Designing a nanobody against YedF

A tyrosine on a helix marks this site on YedF, a sulfurtransferase-like selenium metabolism protein from a candidate division TA06 bacterium. All structures and binding changes here come from computation, not experiment.

Target: MVLGLFTRRSGEWRAERMNVGNVVFLNKDRIGHGEDELGKILMKAFLTNVLAVEPLPTHIAFMNSGVKLTVSGSEVLDILKEMEKKNVGLLVCGTCLDYFGIKDKLGVGKVSNQNEIVKTFIAASKVITV

Starting nanobody: QVQLQESGGGLVQAGGSLRLSCAASGNTFSIGTMGWYRQAPGKERELVASIARAGAANYADSVKGRFTISRDNAKNTVYLQMNSLKPEDTAVYYCAARDFYNGGGRYYEEDYYPYWGQGTQVTVSS

Predicted structure:
């Protein structure tokens, strides 16, 4: 099916893609390869600054050990709750929560699936991962 | 399709021990949480213990400190070590499992187990 929006910009025609804006993808609970303690410090600093810098992403998706950021006891839980209050969609991989046995501890966001997350990535203007 | 086979049930004196095993076969790549349920005559089936793929375990209050669940993911096998057995532990014990595959994009609800073994009898005598 050919469905698209065409807009004129600077004298040119181009297809306007439906998008969700910018999406942050977190597939681990710490940033980088190296020191685990530093990686956790950096993850908290990163999310603090995602909240502070405009524009906010439309979504944050969590997979693998990244889902641990969304459960009770997480050092970034309050930051993520603040993002949720500002309408950032928090998509938490259900398979991953089940793998770790922590679905009952979910403190923020909604349980999501691969279909929803993949659709969100495809629609995004860009996907940022650290 | 996943098939579950229990073993290790039997007759034991109060205070004794048994170890149950449950081996999964078939399409085991995506097996997630496995667990043990039991059903005594005239009672509803109840959760005894469950264990996530990564090893997090949960226990019914009635068995905490006496029973230990463990799993060997390479063998797709879950174990229930039952110590300090009491007559009230007498029941048919069922192995249960669910997988991570969400059936055409669906995620299975927590506590839903589509796969069950046939059960093994545990009888604890005074």
């Amino acid at each position: 099916m050919v469905l698209g929006l065409f807009t004129r910009r600077s004298g040119e025609w181009r297809a306007e893609r439906m998008n969700v804006g910018n999406v942050v993808f977190l597939n681990k609970d710490r940033i980088g390869h190296g020191e685990d303690e530093l990686g956790k410090i950096l993850m908290k600093a990163f999310l603090t600054n995602v909240l502070a810098v405009e524009p906010l992403p439309t979504h944050i998706a969590f997979m693998n050990s990244g889902v641990k950021l969304t459960v009770s006891g997480s050092e970034v839980l309050d930051i993520l709750k603040e993002m949720e209050k500002k309408n950032v969609g928090l998509l938490v991989c259900g398979t991953c929560l089940d793998y770790f046995g922590i679905k009952d501890k979910l403190g923020v966001g909604k349980v999501s699936n691969q279909n929803e997350i993949v659709k969100t990535f495809i629609a995004a203007s860009k996907v940022i991962t650290v | 399709q996943v098939q579950l086979q229990e073993s290790g049930g039997g007759l034991v004196q109060a205070g004794g021990s048994l170890r149950l095993s449950c081996a999964a076969s078939g399409n085991t790549f995506s097996i997630g949480t496995m667990g043990w349920y039991r059903q005594a005559p005239g009672k509803e089936r109840e959760l005894v213990a469950s264990i996530a793929r990564a090893g997090a375990a949960n226990y019914a209050d009635s068995v905490k400190g006496r029973f230990t669940i463990s799993r060997d993911n390479a063998k797709n096998t879950v174990y229930l070590q039952m110590n300090s057995l009491k007559p009230e532990d007498t029941a048919v014990y069922y192995c249960a499992a669910r997988d991570f595959y969400n059936g055409g994009g669906r995620y299975y609800e927590e506590d839903y187990y589509p796969y069950w073994g046939q059960g093994t009898q545990v009888t604890v005598s005074s």

Numbering is sequential along each chain, with no antibody scheme. Mutations are always in the binder, and each variant is compared with the baseline, the best design so far.

At the start, the binder's CDR2 loop rests Arg53 and Ala54 against target Tyr99, with Ala54 also forming a backbone hydrogen bond to it and touching target Phe100. In CDR3, binder Phe100 lies against target Thr95 and Tyr99, while binder Arg98 and Tyr107 meet target Asp98.

1. What affinity change is expected from alanine 56 to glutamate, phenylalanine 100 to serine, tyrosine 107 to serine and glutamate 110 to histidine? A decrease. Binder Ser100 hydrogen-bonds to target Thr95 and Asp98 but gives up target Tyr99, and Ser107 loses target Asp98. Glu56 gains a salt bridge to target Lys105, while His110 only grazes the surface. The new polar bonds may not repay the loss of two aromatic rings, though no mutation is isolated.

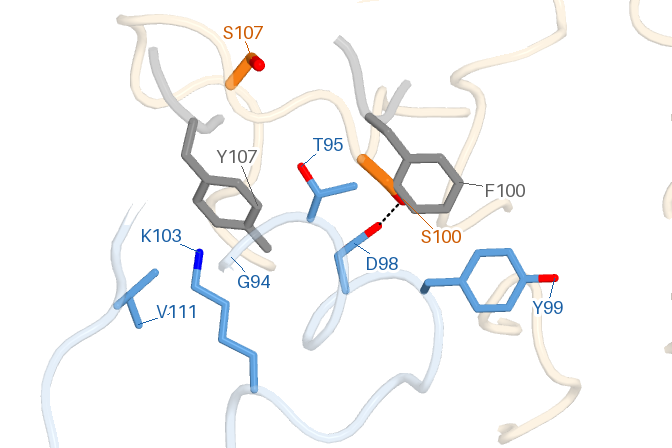
Phenylalanine 100 and tyrosine 107 to serine near target Thr95, Asp98 and Tyr99, with old side chains gray, new ones orange and target residues blue. Each close-up shows one of several predicted models, with close polar atoms joined by dashes; a bond that most other predictions lack is treated as absent in the text.

2. Does arginine 98 to lysine raise, lower or preserve binding? It is predicted to lower it. The CDR3 arginine forms a salt bridge with target Asp98, which lysine scarcely reaches. The shorter side chain probably keeps the cost of accommodating a charge without the reward of pairing it.

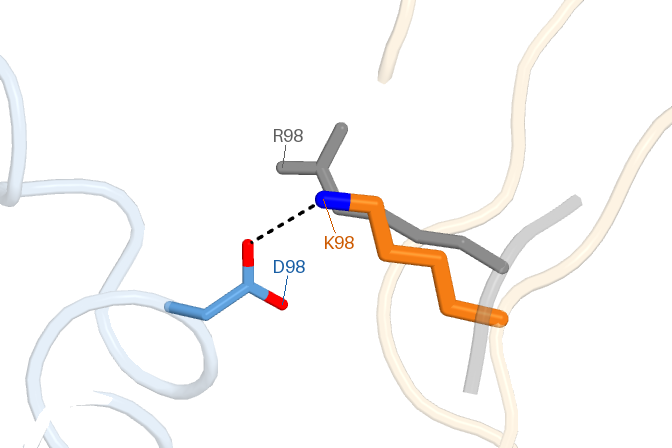
Arginine 98 to lysine beside target Asp98.

3. Would glycine 32 to arginine, arginine 53 to glutamate, arginine 98 to leucine and tyrosine 107 to serine hurt how the binder sticks? Yes, they are predicted to hurt badly. No reliable bound arrangement emerges. Gly32 in CDR1 has no lasting contact to lose, but the other three positions hold target Tyr99 or Asp98, so disturbing them together may be too much.

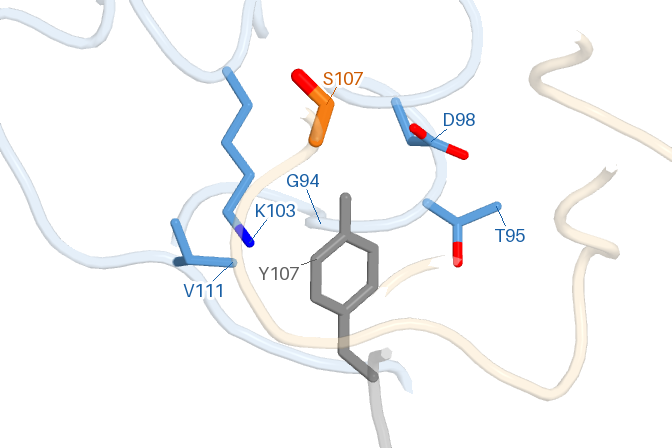
Tyrosine 107 to serine, overlaid on the baseline pose near target Thr95, Asp98 and Lys103.

4. What do glycine 32 to aspartate, arginine 98 to tyrosine, phenylalanine 100 to serine and glutamate 110 to arginine do to the complex? They weaken it greatly, by prediction. Again the binder cannot be placed with confidence. Losing both the salt bridge to target Asp98 and the ring against target Thr95 and Tyr99 is a plausible cause, but the blame cannot be divided.

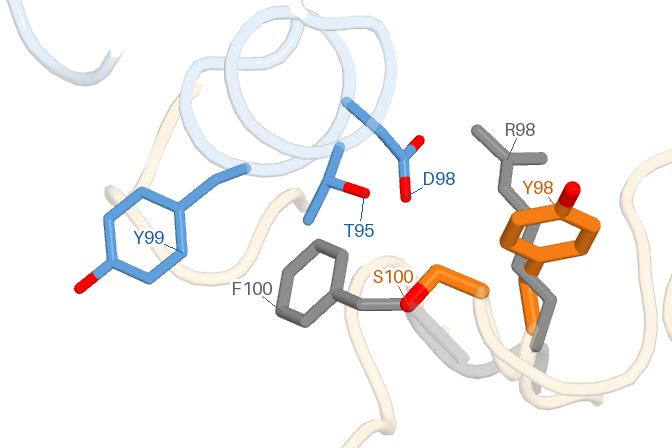
Phenylalanine 100 to serine and arginine 98 to tyrosine, overlaid on the baseline pose by target Thr95, Asp98 and Tyr99.

5. How would arginine 53 to valine, glycine 105 to serine, glutamate 109 to aspartate and glutamate 110 to aspartate change engagement? Modelled engagement stays about the same. Valine still leans on target Tyr99, suggesting that this contact needs nonpolar surface more than charge. Binder Ser105 and Asp109 make no lasting contact, and Asp110 sits near the like-charged target Asp98 without an evident net penalty. The baseline stands.

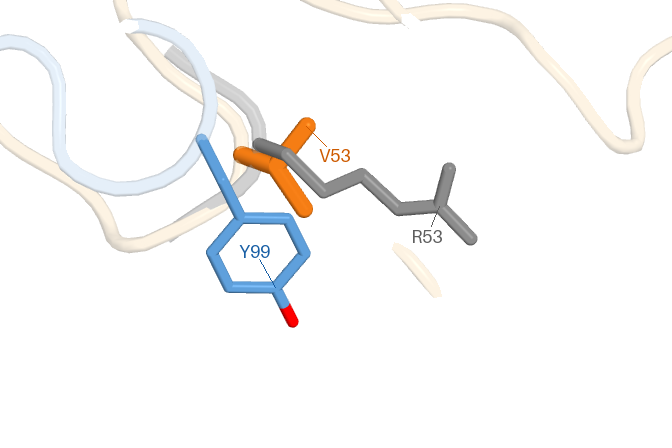
Arginine 53 to valine against target Tyr99.

6. What affinity change is expected for the tyrosine 107 to glutamate variant? None to speak of. The CDR3 ring leaves target Asp98, and glutamate merely brushes target Asn113. In this pose the ring seems dispensable, and the mutation is not kept.

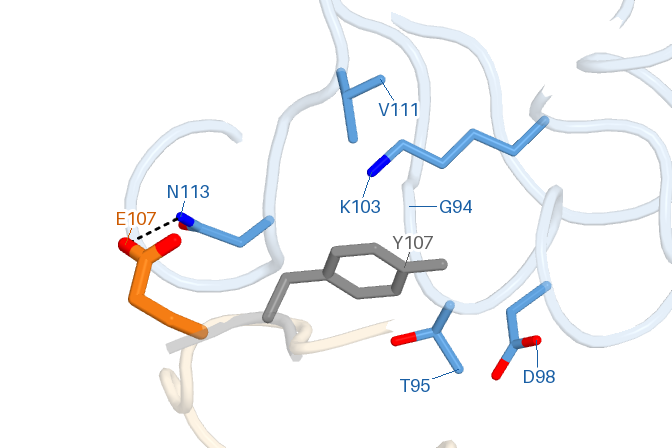
Tyrosine 107 to glutamate near target Asp98, Lys103 and Asn113.

7. Does glutamate 110 to asparagine raise, lower or preserve binding? It is predicted to preserve it. A faint contact with target Lys103 disappears, while binder Tyr101 settles against target Thr95. Position 110 appears peripheral, and the baseline is unchanged.

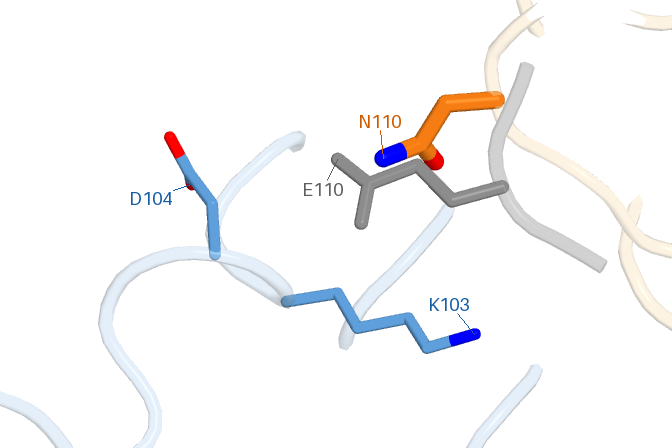
Glutamate 110 to asparagine near target Lys103 and Asp104.

8. Would arginine 98 to alanine hurt how the binder sticks? No, it is actually predicted to help. The salt bridge to target Asp98 goes, but the pose shifts and CDR3 finds new partners. Binder Tyr112 hydrogen-bonds to target Asp98, the Gly105 backbone bonds to target Lys103, and Arg106 pairs with target Asp104. A small residue may allow a fit that the bulkier lysine, leucine and tyrosine do not, although the last two come with other mutations. This becomes the baseline.

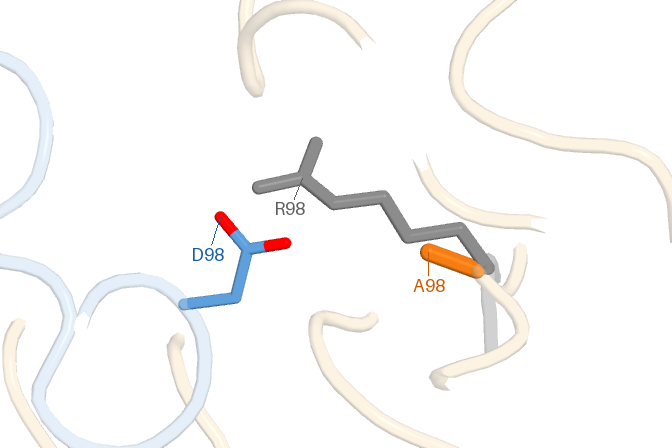
Arginine 98 to alanine beside target Asp98.

9. What do arginine 53 to leucine, arginine 106 to serine, tyrosine 107 to aspartate and tyrosine 108 to aspartate do to the complex? They are expected to weaken it severely. No trustworthy pose remains. Serine removes the binder's salt bridge to target Asp104, and two acids replace rings that skim that same acidic residue. Repulsion is a reasonable guess, though the change beside target Tyr99 could also contribute.

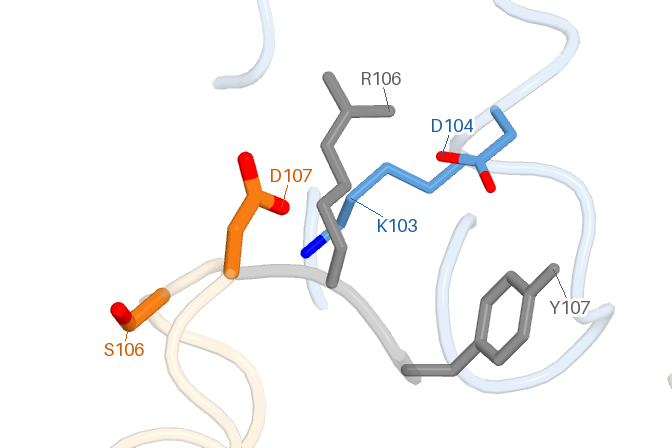
Arginine 106 to serine and tyrosine 107 to aspartate, overlaid on the baseline pose near target Lys103 and Asp104.

10. How would tyrosine 101 to proline, asparagine 102 to serine, glycine 103 to serine and arginine 106 to leucine change engagement? They strengthen predicted engagement. Binder Ser102 hydrogen-bonds to target Asp98 and Lys103, where asparagine had no stable partner. Leu106 gives up the salt bridge but lies against target Lys103 and Asp104, probably using their carbon-rich portions. Pro101 just reaches target Thr95, and Ser103 makes no regular contact. Credit belongs to the group, and all four are carried forward.

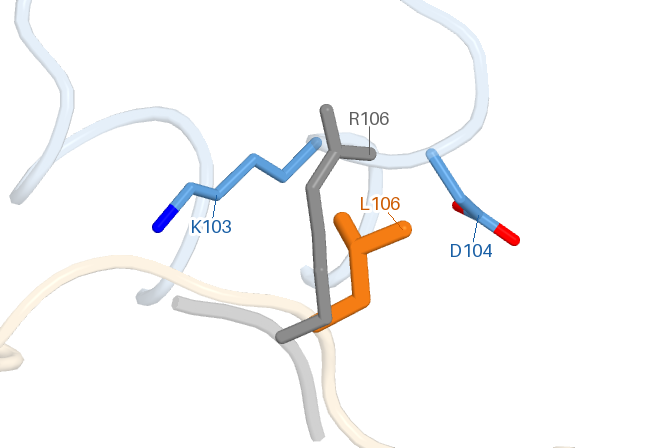
Arginine 106 to leucine against target Lys103 and Asp104.

11. What affinity change is expected for the aspartate 99 to arginine variant? An increase. Neither side chain at this CDR3 position keeps contact with the target, so contacts do not explain the gain. A positive charge might suit the site's aspartates at a distance, or alter the loop's shape. Arg99 joins the baseline.

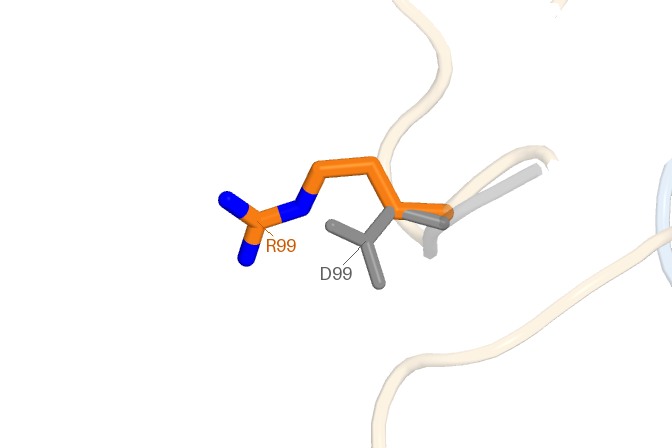
Aspartate 99 to arginine, with no target residue close enough to draw.

12. Does glycine 105 to tyrosine raise, lower or preserve binding? It lowers predicted binding. The backbone hydrogen bond to target Lys103 survives, and binder Ser103 adds another, so the contacts offer no explanation. Serine here is tolerated within an earlier group, so the trouble may be bulk in the repositioned loop.

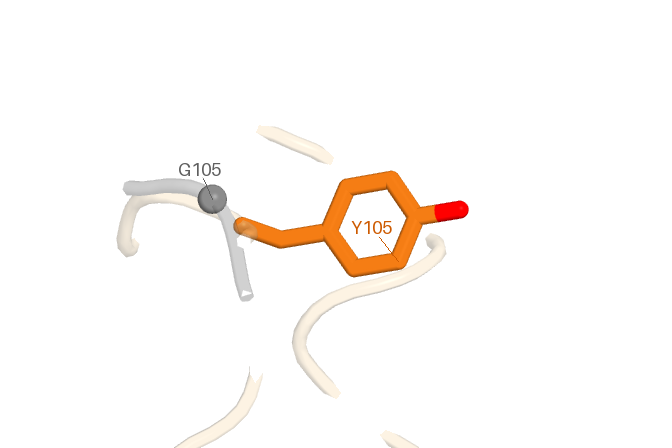
Glycine 105 to tyrosine, with no target residue near enough to show.

13. Would tyrosine 107 to isoleucine hurt how the binder sticks? Yes, it is predicted to hurt a great deal. Only a slight contact with target Asp104 is lost, too little to account for the drop. Since glutamate is tolerated before the pose shifts, the ring may support the loop's new shape, or branched isoleucine may fit it poorly.

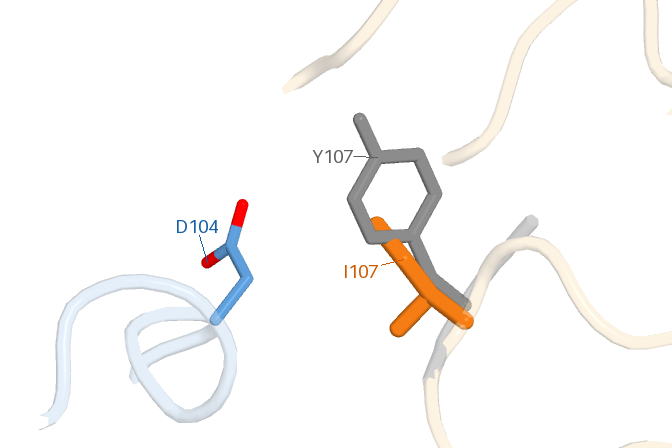
Tyrosine 107 to isoleucine near target Asp104.

14. What does proline 101 to leucine do to the complex? It sharply weakens the modelled complex. Both residues only graze target Thr95, but binder Ser102 loses its hydrogen bonds to target Asp98 and Lys103, and Tyr112 loses its bond to target Asp98. Proline restricts the backbone, so it probably holds this version of CDR3 in register.

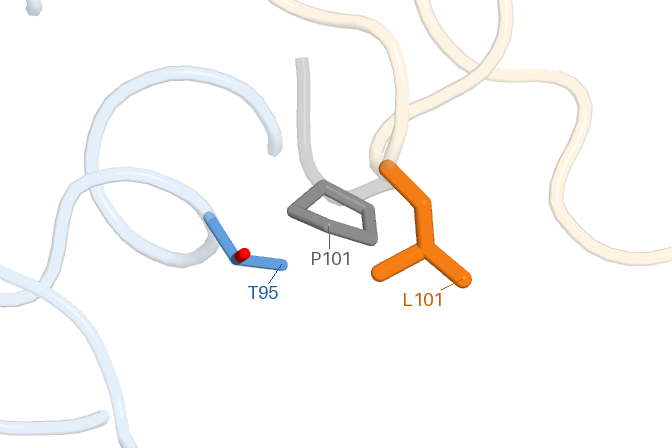
Proline 101 to leucine beside target Thr95.

15. How would tyrosine 112 to aspartate change engagement? Predicted engagement becomes far weaker. The CDR3 tyrosine both rests against target Asp98 and hydrogen-bonds to it, whereas aspartate holds no contact. It is likely too short, and its charge is ill suited to an acidic partner.

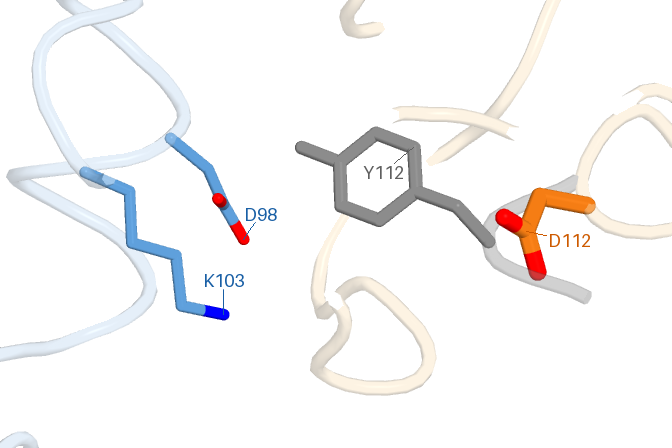
Tyrosine 112 to aspartate near target Asp98 and Lys103.

The best design overall is variant 11, with Ala98, Arg99, Pro101, Ser102, Ser103 and Leu106, all in CDR3. Its modelled interface is confident, and it is predicted to bind far better than the start.

Final nanobody: QVQLQESGGGLVQAGGSLRLSCAASGNTFSIGTMGWYRQAPGKERELVASIARAGAANYADSVKGRFTISRDNAKNTVYLQMNSLKPEDTAVYYCAAARFPSSGGLYYEEDYYPYWGQGTQVTVSS

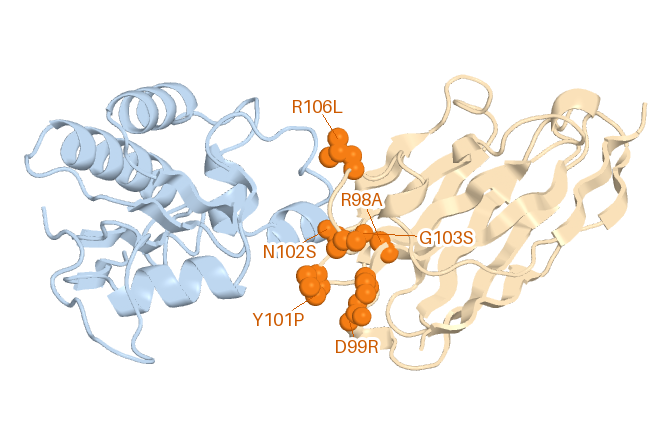
The final complex, with the target pale blue, the binder pale orange and side chains that differ from the start as orange spheres.

The predictions favor covering the target's helix with nonpolar surface. Binder positions 53 and 54 meet target Tyr99, including a backbone hydrogen bond from Ala54, and binder Phe100 spans target Thr95, Asp98 and Tyr99. Target Asp98 is best served by neutral hydroxyl groups, from binder Ser102 and Tyr112. The target's Lys103 and Asp104 loop takes a backbone bond from binder Gly105 and packing from Leu106.

Behind these contacts, the predictions favor a small residue at binder position 98, arginine at 99, proline at 101 and tyrosine at 107. In the final pose they argue against bulk at 105, leucine at 101, isoleucine at 107 and an acid at 112. A salt bridge is worth giving up when the loop is predicted to fit better without it.